# Designing an antibody Fv against a bacterial UPF0033 domain-containing protein

A cysteine, set in a loop between a pair of leucines and a proline, marks the site on this bacterial UPF0033 domain-containing protein. Nearby helices add hydrophobic and charged side chains.

Target sequence: MDSSLDARGLLCPMPVVRARQAMQDLDAGDVLEILATDRGSVTDIPAWCESQEHQLLHWEEQDGVFRYYVRKGS

Starting Fv: VH: QVQLVQSGAEVKKPGASVKVSCKAFGYTFTSYYIHWVRQAPGQGLEWVGWILPKNGITNYAQKFQGRVTMTRDTSISTAYMELSRLRSDDTAVYYCARYDKDLVKFDIWGQGTMVTVSS VL: DIQMTQSPSSVSASVGDRVTIACRASESVEIYLNWYQQRPGKAPQLLIYAADNLESGVPSRFSGSGSGTDFTLTINSLQPEDFATYYCQQVLAIPVTFGGGTKLEIK

Predicted complex (target, then binder):
Amino acid sequence: MDSSLDARGLLCPMPVVRARQAMQDLDAGDVLEILATDRGSVTDIPAWCESQEHQLLHWEEQDGVFRYYVRKGS
Amino acid sequence: QVQLVQSGAEVKKPGASVKVSCKAFGYTFTSYYIHWVRQAPGQGLEWVGWILPKNGITNYAQKFQGRVTMTRDTSISTAYMELSRLRSDDTAVYYCARYDKDLVKFDIWGQGTMVTVSS
Amino acid sequence: DIQMTQSPSSVSASVGDRVTIACRASESVEIYLNWYQQRPGKAPQLLIYAADNLESGVPSRFSGSGSGTDFTLTINSLQPEDFATYYCQQVLAIPVTFGGGTKLEIK
């Protein structure tokens, strides 16, 4: 994990908007952790990864918090 | 032609439940979130929650958690909001609204459904 | 929760006047602030989204400005049909919250 984005409390699509901004500071192959609480992120983050050719390595939910681990594509 | 049409007014007693429908016309129902917002007589607007018709996922305001259920039937492009254990302070007009997540706006609103809770 | 405070709560103005309505957020909502018009007995209608974008079909006399915590809706050359209540809405954070409204009366 090379960077972490805290998007908790934000309405979708804000976790994706913030993740796209965070990716601008990363290199291909770097891993971004994304924290979210809006359940819409379960749909939005995977779709965003597919559209940008990023790799969704893993995600999990614990205590209402969604954690996504995304590898930046080339 | 794009519109949301809601079910008619309801009068309920405390303790009952109400189910309001919201039928979508003129757009791809599964492509947009439906949010529910209520307005007590003479008062401002209060967010209740949303449903994504594509997969049925919901998110409710904490105030309504445990009393509200949002569902949809994609075959008839209709969303539903059910509120249980009604009390007098649930008296309000209930609106459904289409949320465009790409532009971050609520651009189409239903006409509203008045729900009156009185003993 | 992000509290949205509108001022004034009501305003009387004449046809042709320029009217401004303020909306303040308790914490930054960046640009994610929408404005609505609600006529008596009707649903809200979107006027402005993302602080300053005019919704299609809305007259150009309406404009929005601001970012962060302070926002303004402006109506240039007020018309009789602008009699209504106006609400701001933040759409950055859950729960989505609205201002308390500003009632505009035309004289």
């Amino acid at each position: 994990m090379d960077s972490s984005l805290d998007a908790r409390g934000l309405l979708c699509p804000m976790p994706v908007v913030r993740a796209r901004q965070a990716m601008q500071d990363l290199d291909a192959g770097d891993v971004l952790e994304i924290l979210a609480t809006d359940r819409g992120s379960v749909t939005d983050i995977p779709a965003w990864c597919e559209s940008q050719e990023h790799q969704l390595l893993h995600w999990e939910e614990q205590d209402g918090v969604f954690r996504y681990y995304v590898r930046k594509g080339s | 032609q794009v519109q949301l049409v809601q079910s008619g007014a309801e009068v309920k007693k405390p303790g009952a439940s109400v189910k309001v429908s919201c039928k979508a016309f003129g757009y791809t129902f599964t492509s947009y979130y439906i949010h529910w917002v209520r307005q007590a007589p003479g008062q401002g607007l209060e967010w209740v929650g949303w449903i994504l018709p594509k997969n049925g996922i919901t998110n409710y305001a904490q105030k309504f958690q445990g009393r509200v259920t949002m569902t949809r039937d994609t075959s008839i492009s209709t969303a539903y909001m059910e509120l249980s254990r009604l009390r007098s302070d649930d008296t309000a007009v209930y609106y459904c609204a289409r949320y465009d997540k790409d532009l971050v706006k609520f651009d189409i609103w239903g006409q509203g459904t008045m729900v009156t809770v009185s003993s | 929760d992000i509290q949205m405070t509108q001022s004034p709560s009501s305003v009387s103005a004449s046809v042709g006047d320029r009217v401004t309505i303020a909306c303040r957020a308790s914490e930054s909502v960046e640009i994610y602030l929408n404005w609505y018009q609600q006529r008596p007995g009707k649903a809200p209608q979107l006027l402005i989204y993302a602080a300053d974008n005019l919704e299609s079909g809305v007259p150009s006399r309406f404009s929005g400005s601001g970012s962060g915590t302070d926002f303004t809706l402006t109506i240039n050359s007020l018309q009789p049909e602008d009699f209504a209540t106006y609400y701001c809405q933040q759409v950055l954070a859950i729960p989505v919250t609205f201002g308390g409204g500003t009632k505009l009366e035309i004289k």

HC and LC denote the binder's heavy and light chains, each numbered sequentially. All structures here are computed, and every effect on binding comes from a calculation rather than a measurement. Each step edits the baseline, the best design so far, which changes only where stated.

## Step 1: HC L52F/LC V91Y

HC L52F/LC V91Y brings a large predicted loss. In CDR-H2, Phe52 gains contact with target Thr43, while Tyr91 in CDR-L3 only grazes target Leu11, and HC Val104 loses target Met14. The added bulk may disturb the fit, but neither edit is isolated.

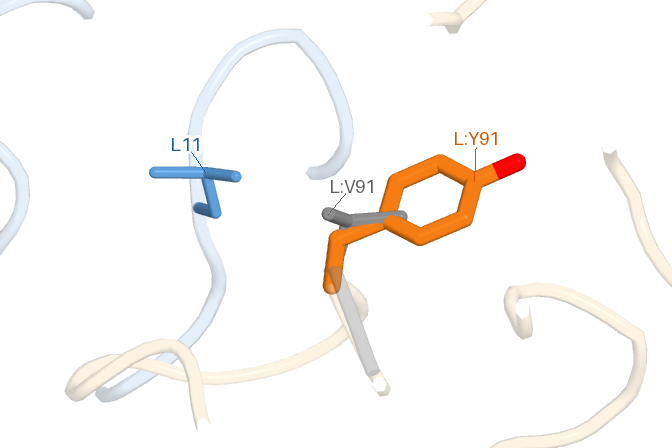
LC V91Y near target Leu11, with the old side chain gray, the new one orange and the target blue. These views use one predicted model apiece and draw its polar contacts as dashes; the text follows the consensus of the predictions, so the two can differ.

## Step 2: LC I94V

LC I94V leaves predicted affinity about the same. This CDR-L3 position keeps its backbone hydrogen bond to target Gly9 and its packing against Leu11. Contact with target Asp38 disappears and seems dispensable.

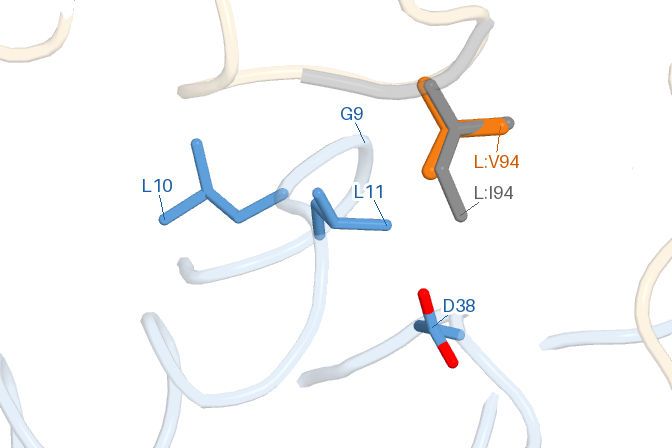
LC I94V with target Gly9, Leu10, Leu11 and Asp38.

## Step 3: LC E30M/I94F

LC E30M/I94F scores far below the baseline. The complex cannot be modelled reliably, so the new contacts are unknown. Methionine cannot replace the salt bridge from Glu30 in CDR-L1 to target Arg18, and phenylalanine may crowd the target loop; either could contribute.

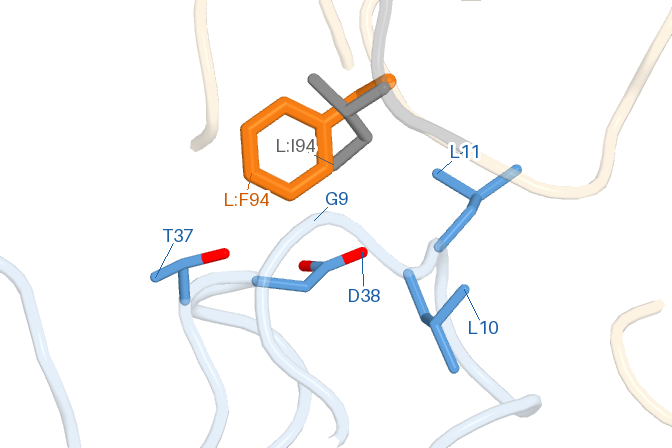
LC I94F with target Gly9, Leu10, Leu11, Thr37 and Asp38.

## Step 4: HC K101Y

HC K101Y scores level with the baseline. In CDR-H3, lysine rests against target Pro13; tyrosine also reaches Cys12 and hydrogen-bonds to Asp44. The extra contacts bring no evident advantage.

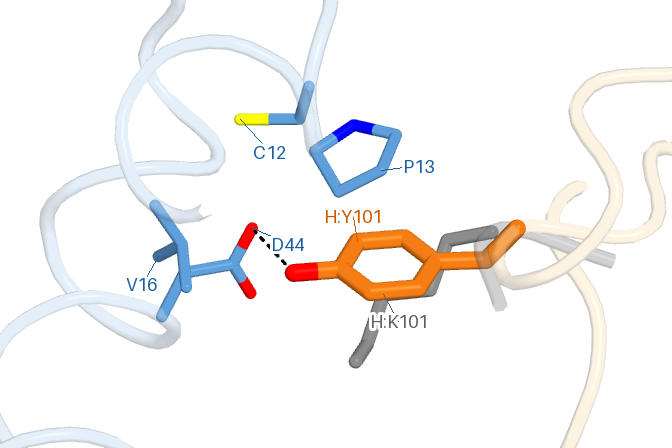
HC K101Y with target Cys12, Pro13, Val16 and Asp44.

## Step 5: HC H35A

With HC H35A, predicted affinity decreases. Histidine in CDR-H1 brushes target Leu11, whereas alanine makes no lasting contact. LC Ile94 and Val96 gain packing on the target's loop leucines, but HC Trp50 loses target Gly40. The histidine may help position its neighbours.

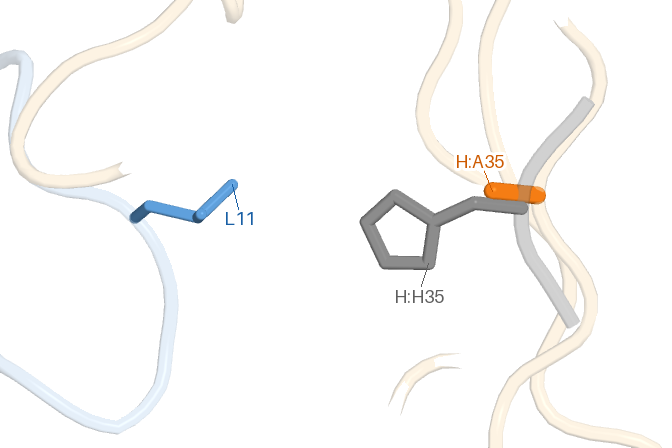
HC H35A beside target Leu11.

## Step 6: HC K101H

HC K101H increases predicted affinity and enters the baseline. Histidine keeps lysine's contact with target Pro13, adds Cys12 and Asp44, and hydrogen-bonds to the latter. Tyrosine does the same without benefit, so contacts alone do not explain the gain; perhaps the smaller ring fits more easily.

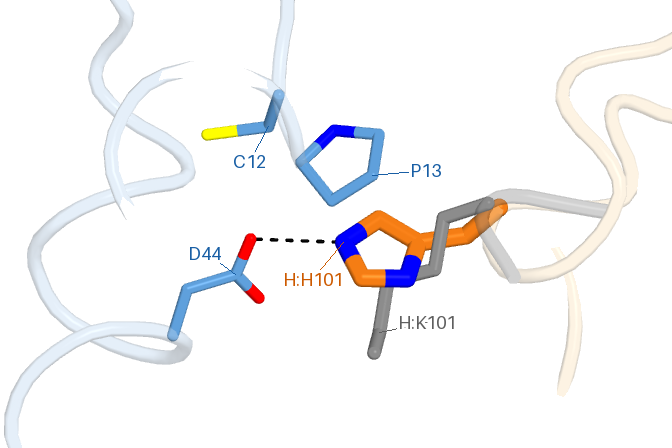
HC K101H with target Cys12, Pro13 and Asp44.

## Step 7: HC Y33R

HC Y33R is disfavored by the calculation. The CDR-H1 tyrosine skims target Cys12, Gly40 and Asp44. Arginine forms a salt bridge to Asp44, but HC Trp50 loses its packing on target Arg39. With HC His101 already engaging that aspartate, another partner may add too little to offset the disturbance.

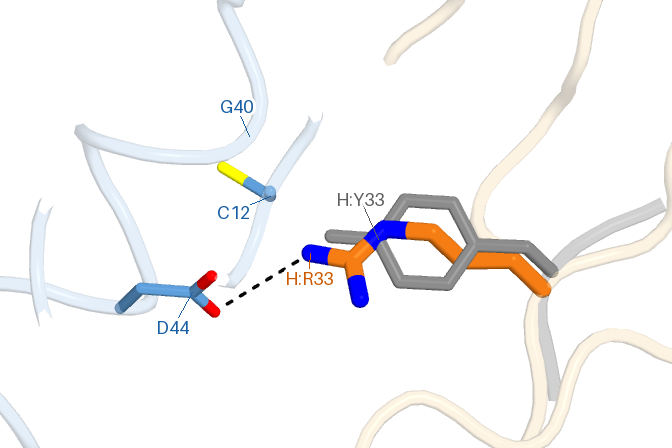
HC Y33R with target Cys12, Gly40 and Asp44.

## Step 8: HC Y99M

HC Y99M is predicted to destabilize the complex. Tyr99 in CDR-H3 lies against target Leu11 and hydrogen-bonds to the Cys12 backbone. Methionine makes only glancing contacts, probably because it lacks the ring and hydroxyl. Packing also lapses between HC Trp50 and target Arg39, and between HC His101 and target Asp44.

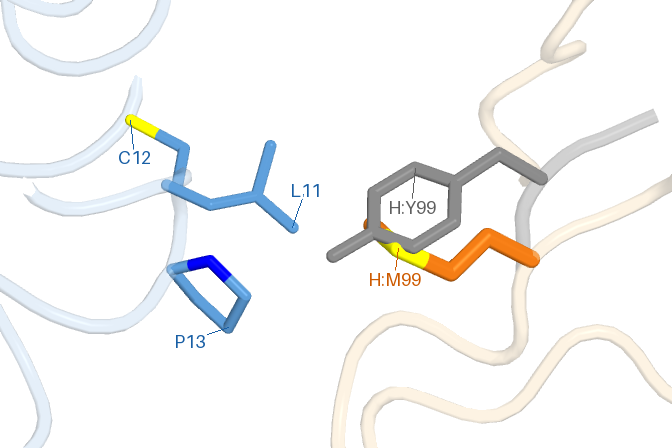
HC Y99M with target Leu11, Cys12 and Pro13.

## Step 9: HC I57V/Y99L

Predicted affinity decreases sharply with HC I57V/Y99L. Val57 in CDR-H2 still meets target Arg39, but Leu99 loses tyrosine's packing and hydrogen bond, and HC His101 no longer packs against target Cys12 or Asp44. Step 8 makes position 99 the likelier cause, though valine may contribute.

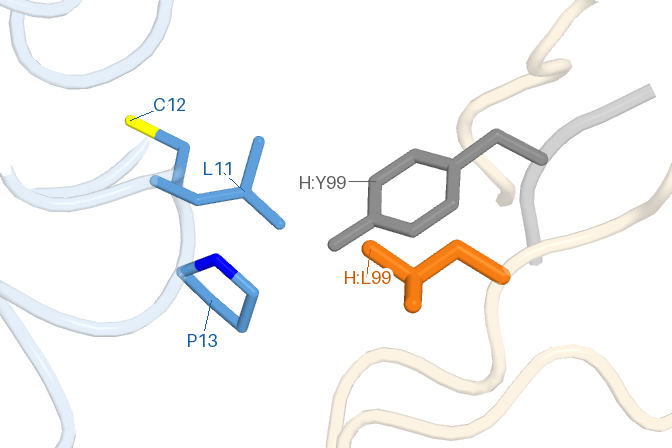
HC Y99L with target Leu11, Cys12 and Pro13.

## Step 10: HC H101M

HC H101M gives a predicted loss. Methionine retains packing on target Cys12, Pro13 and Asp44 but cannot donate the hydrogen bond, and HC Val104 loses target Pro13. Either change may matter.

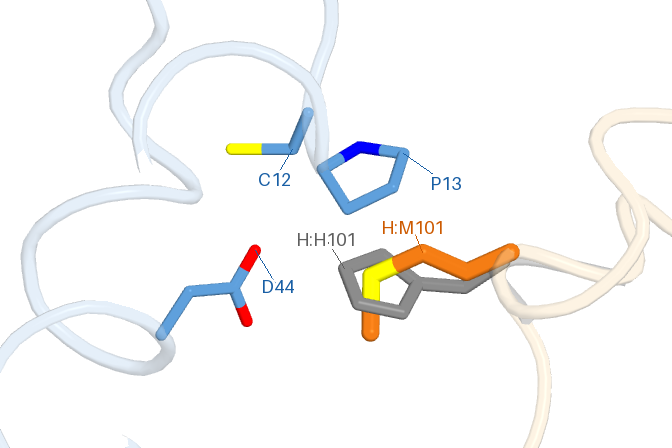
HC H101M with target Cys12, Pro13 and Asp44.

## Step 11: HC T58Y/H101E

HC T58Y/H101E makes little difference to predicted affinity. Position 58 in CDR-H2 loses its backbone hydrogen bond to target Arg39. HC Glu101 still covers target Cys12 and Pro13, but replaces the Asp44 hydrogen bond with a nearby like charge. These contacts suggest a penalty and leave the neutral result unexplained.

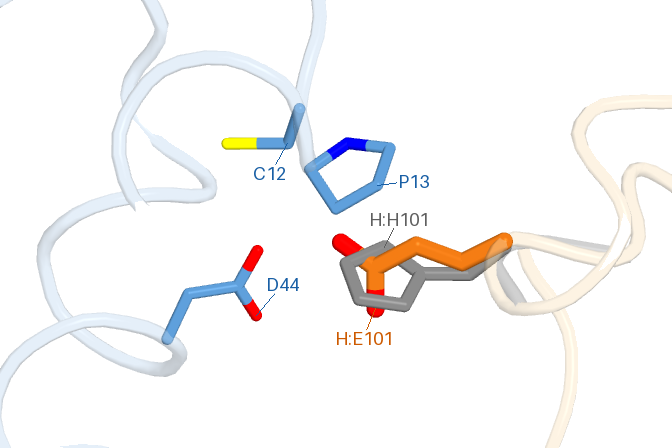
HC H101E with target Cys12, Pro13 and Asp44.

## Step 12: HC H101R/D102E

HC H101R/D102E scores below the baseline. Arginine forms a salt bridge to target Asp44 but gives up Cys12, while HC Val104 loses target Pro13. HC position 102 has no stable contact before or after. Lost packing may outweigh the charge pair, though the edits cannot be separated.

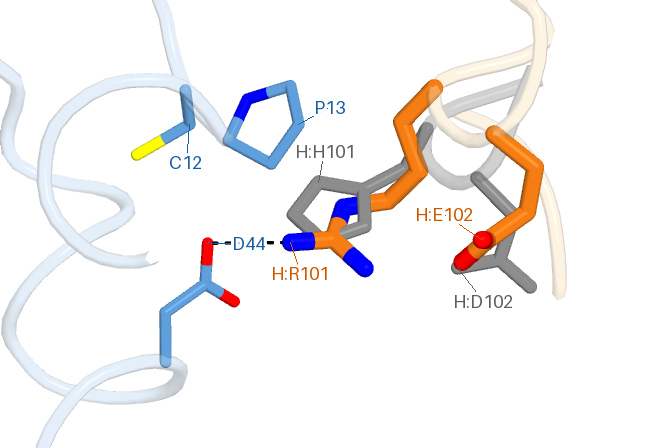
HC H101R/D102E with target Cys12, Pro13 and Asp44.

## Step 13: LC Y32W/L92D

LC Y32W/L92D yields a predicted gain, and both edits join the baseline. In CDR-L1, the larger Trp32 keeps target Met14 and reaches Val17. In CDR-L3, Asp92 trades packing on target Leu10 and Met14 for a salt bridge to Arg18, preserving the backbone hydrogen bond to Leu11.

LC Glu30 also gains packing on target Arg18. Meanwhile HC Trp50 loses target Arg39 and Gly40, and HC Asn55 its hydrogen bond to target Thr43. A better match to the helix carrying Arg18 plausibly outweighs these losses, but neither edit can take sole credit.

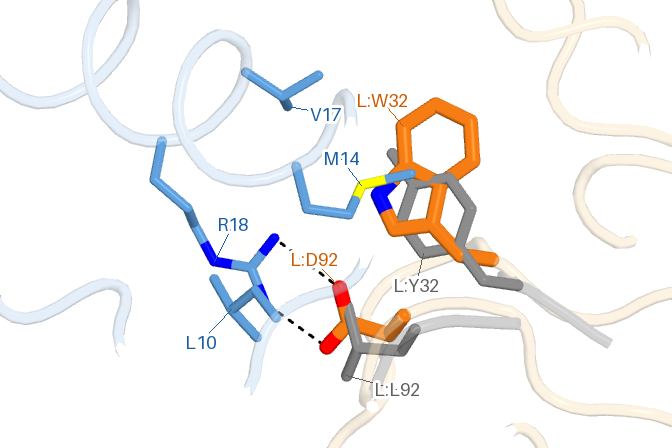
LC Y32W/L92D with target Leu10, Met14, Val17 and Arg18.

## Step 14: HC I57Y/LC V91F

HC I57Y/LC V91F is strongly disfavored by the calculation. HC Tyr57 maintains contact with target Arg39, and LC Phe91 presses on target Leu11, which valine only grazes. The contacts do not explain the loss, although step 1 also places an aromatic ring at LC position 91 and fares similarly.

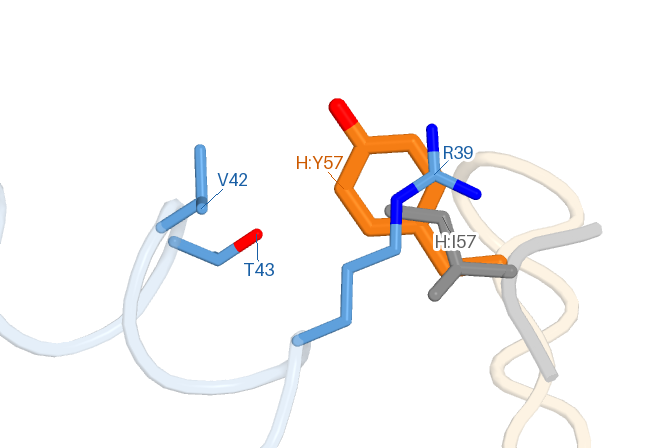
HC I57Y with target Arg39, Val42 and Thr43.

## Step 15: LC V91M

LC V91M decreases predicted affinity. Methionine meets target Leu11 more fully than valine does, but loses the faint contact with Met14. Together with the aromatic variants, this single edit suggests limited room for a larger side chain.

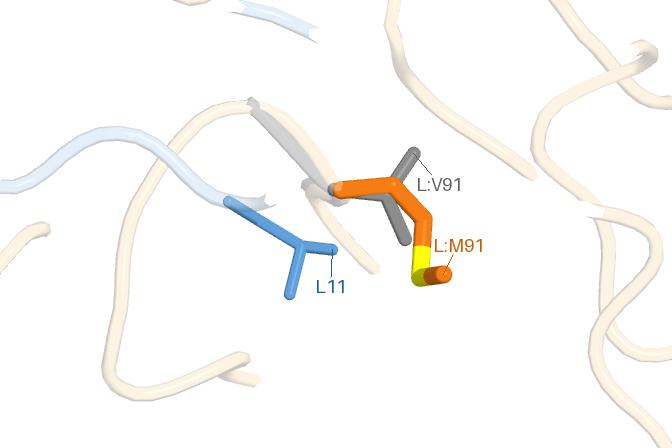
LC V91M beside target Leu11.

## Step 16: HC Y33R

HC Y33R is predicted to stabilize the complex and is carried into the baseline. Arginine replaces light contacts to target Cys12 and Gly40 with a salt bridge to Asp38, which LC Ile94 stops packing against.

In step 7 the same edit pairs with target Asp44 and is disfavored. The baselines differ only by LC Y32W/L92D, which may shift the fit enough to offer arginine a more useful partner.

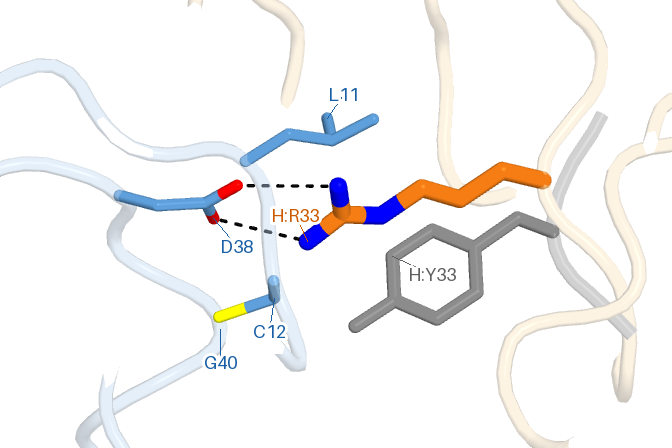
HC Y33R with target Leu11, Cys12, Asp38 and Gly40.

## Step 17: LC D92T

LC D92T produces a predicted loss. Threonine preserves the backbone hydrogen bond to target Leu11 but loses the Arg18 salt bridge, suggesting that the negative charge itself is valuable.

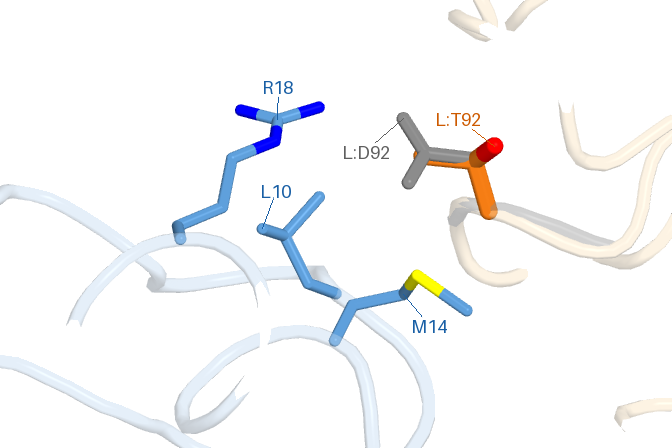
LC D92T with target Leu10, Met14 and Arg18.

## HC Y33R/K101H with LC Y32W/L92D

The best design is the baseline from step 16. It scores far above the starting Fv, and its interface is modelled with confidence.

Final Fv: VH: QVQLVQSGAEVKKPGASVKVSCKAFGYTFTSYRIHWVRQAPGQGLEWVGWILPKNGITNYAQKFQGRVTMTRDTSISTAYMELSRLRSDDTAVYYCARYDHDLVKFDIWGQGTMVTVSS VL: DIQMTQSPSSVSASVGDRVTIACRASESVEIWLNWYQQRPGKAPQLLIYAADNLESGVPSRFSGSGSGTDFTLTINSLQPEDFATYYCQQVDAIPVTFGGGTKLEIK

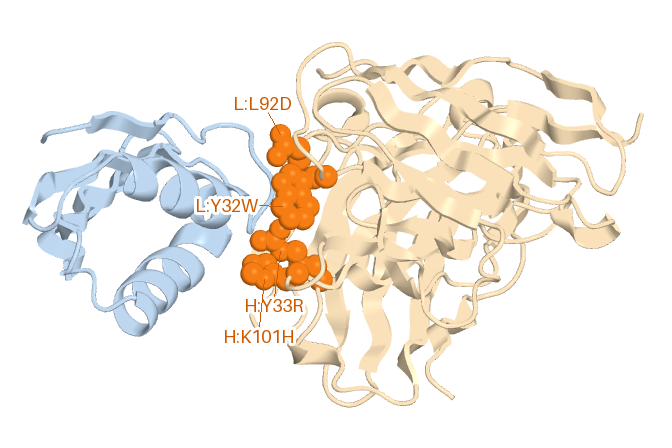
The final complex, with the target pale blue, the binder pale orange and the side chains of HC Y33R/K101H and LC Y32W/L92D as orange spheres.

## What the predictions favor

At the target loop, the predictions favor backbone hydrogen bonds surrounded by hydrophobic packing. LC positions 92 and 94 bond to target Leu11 and Gly9, with isoleucine or valine acceptable at 94. HC Tyr99 combines packing on target Leu11 with a bond to the Cys12 backbone, and HC Val104 covers target Pro13 and Met14. Histidine suits HC position 101, beside target Cys12, Pro13 and Asp44, although glutamate paired with HC T58Y scores similarly.

Around the loop, they favor complementary charges: LC Glu30 and Asp92 for target Arg18, and HC Arg33 for target Asp38, the last only with the edited light chain. LC Trp32 supplies a broad ring for target Met14 and Val17, while HC Ile57 rests against target Arg39.

The calculations argue against enlarging LC Val91, trimming HC His35 to alanine, replacing HC Tyr99 with an aliphatic side chain, or neutralizing LC Asp92. They also disfavor both designs that bring an arginine to target Asp44, where the new salt bridge comes with lost packing.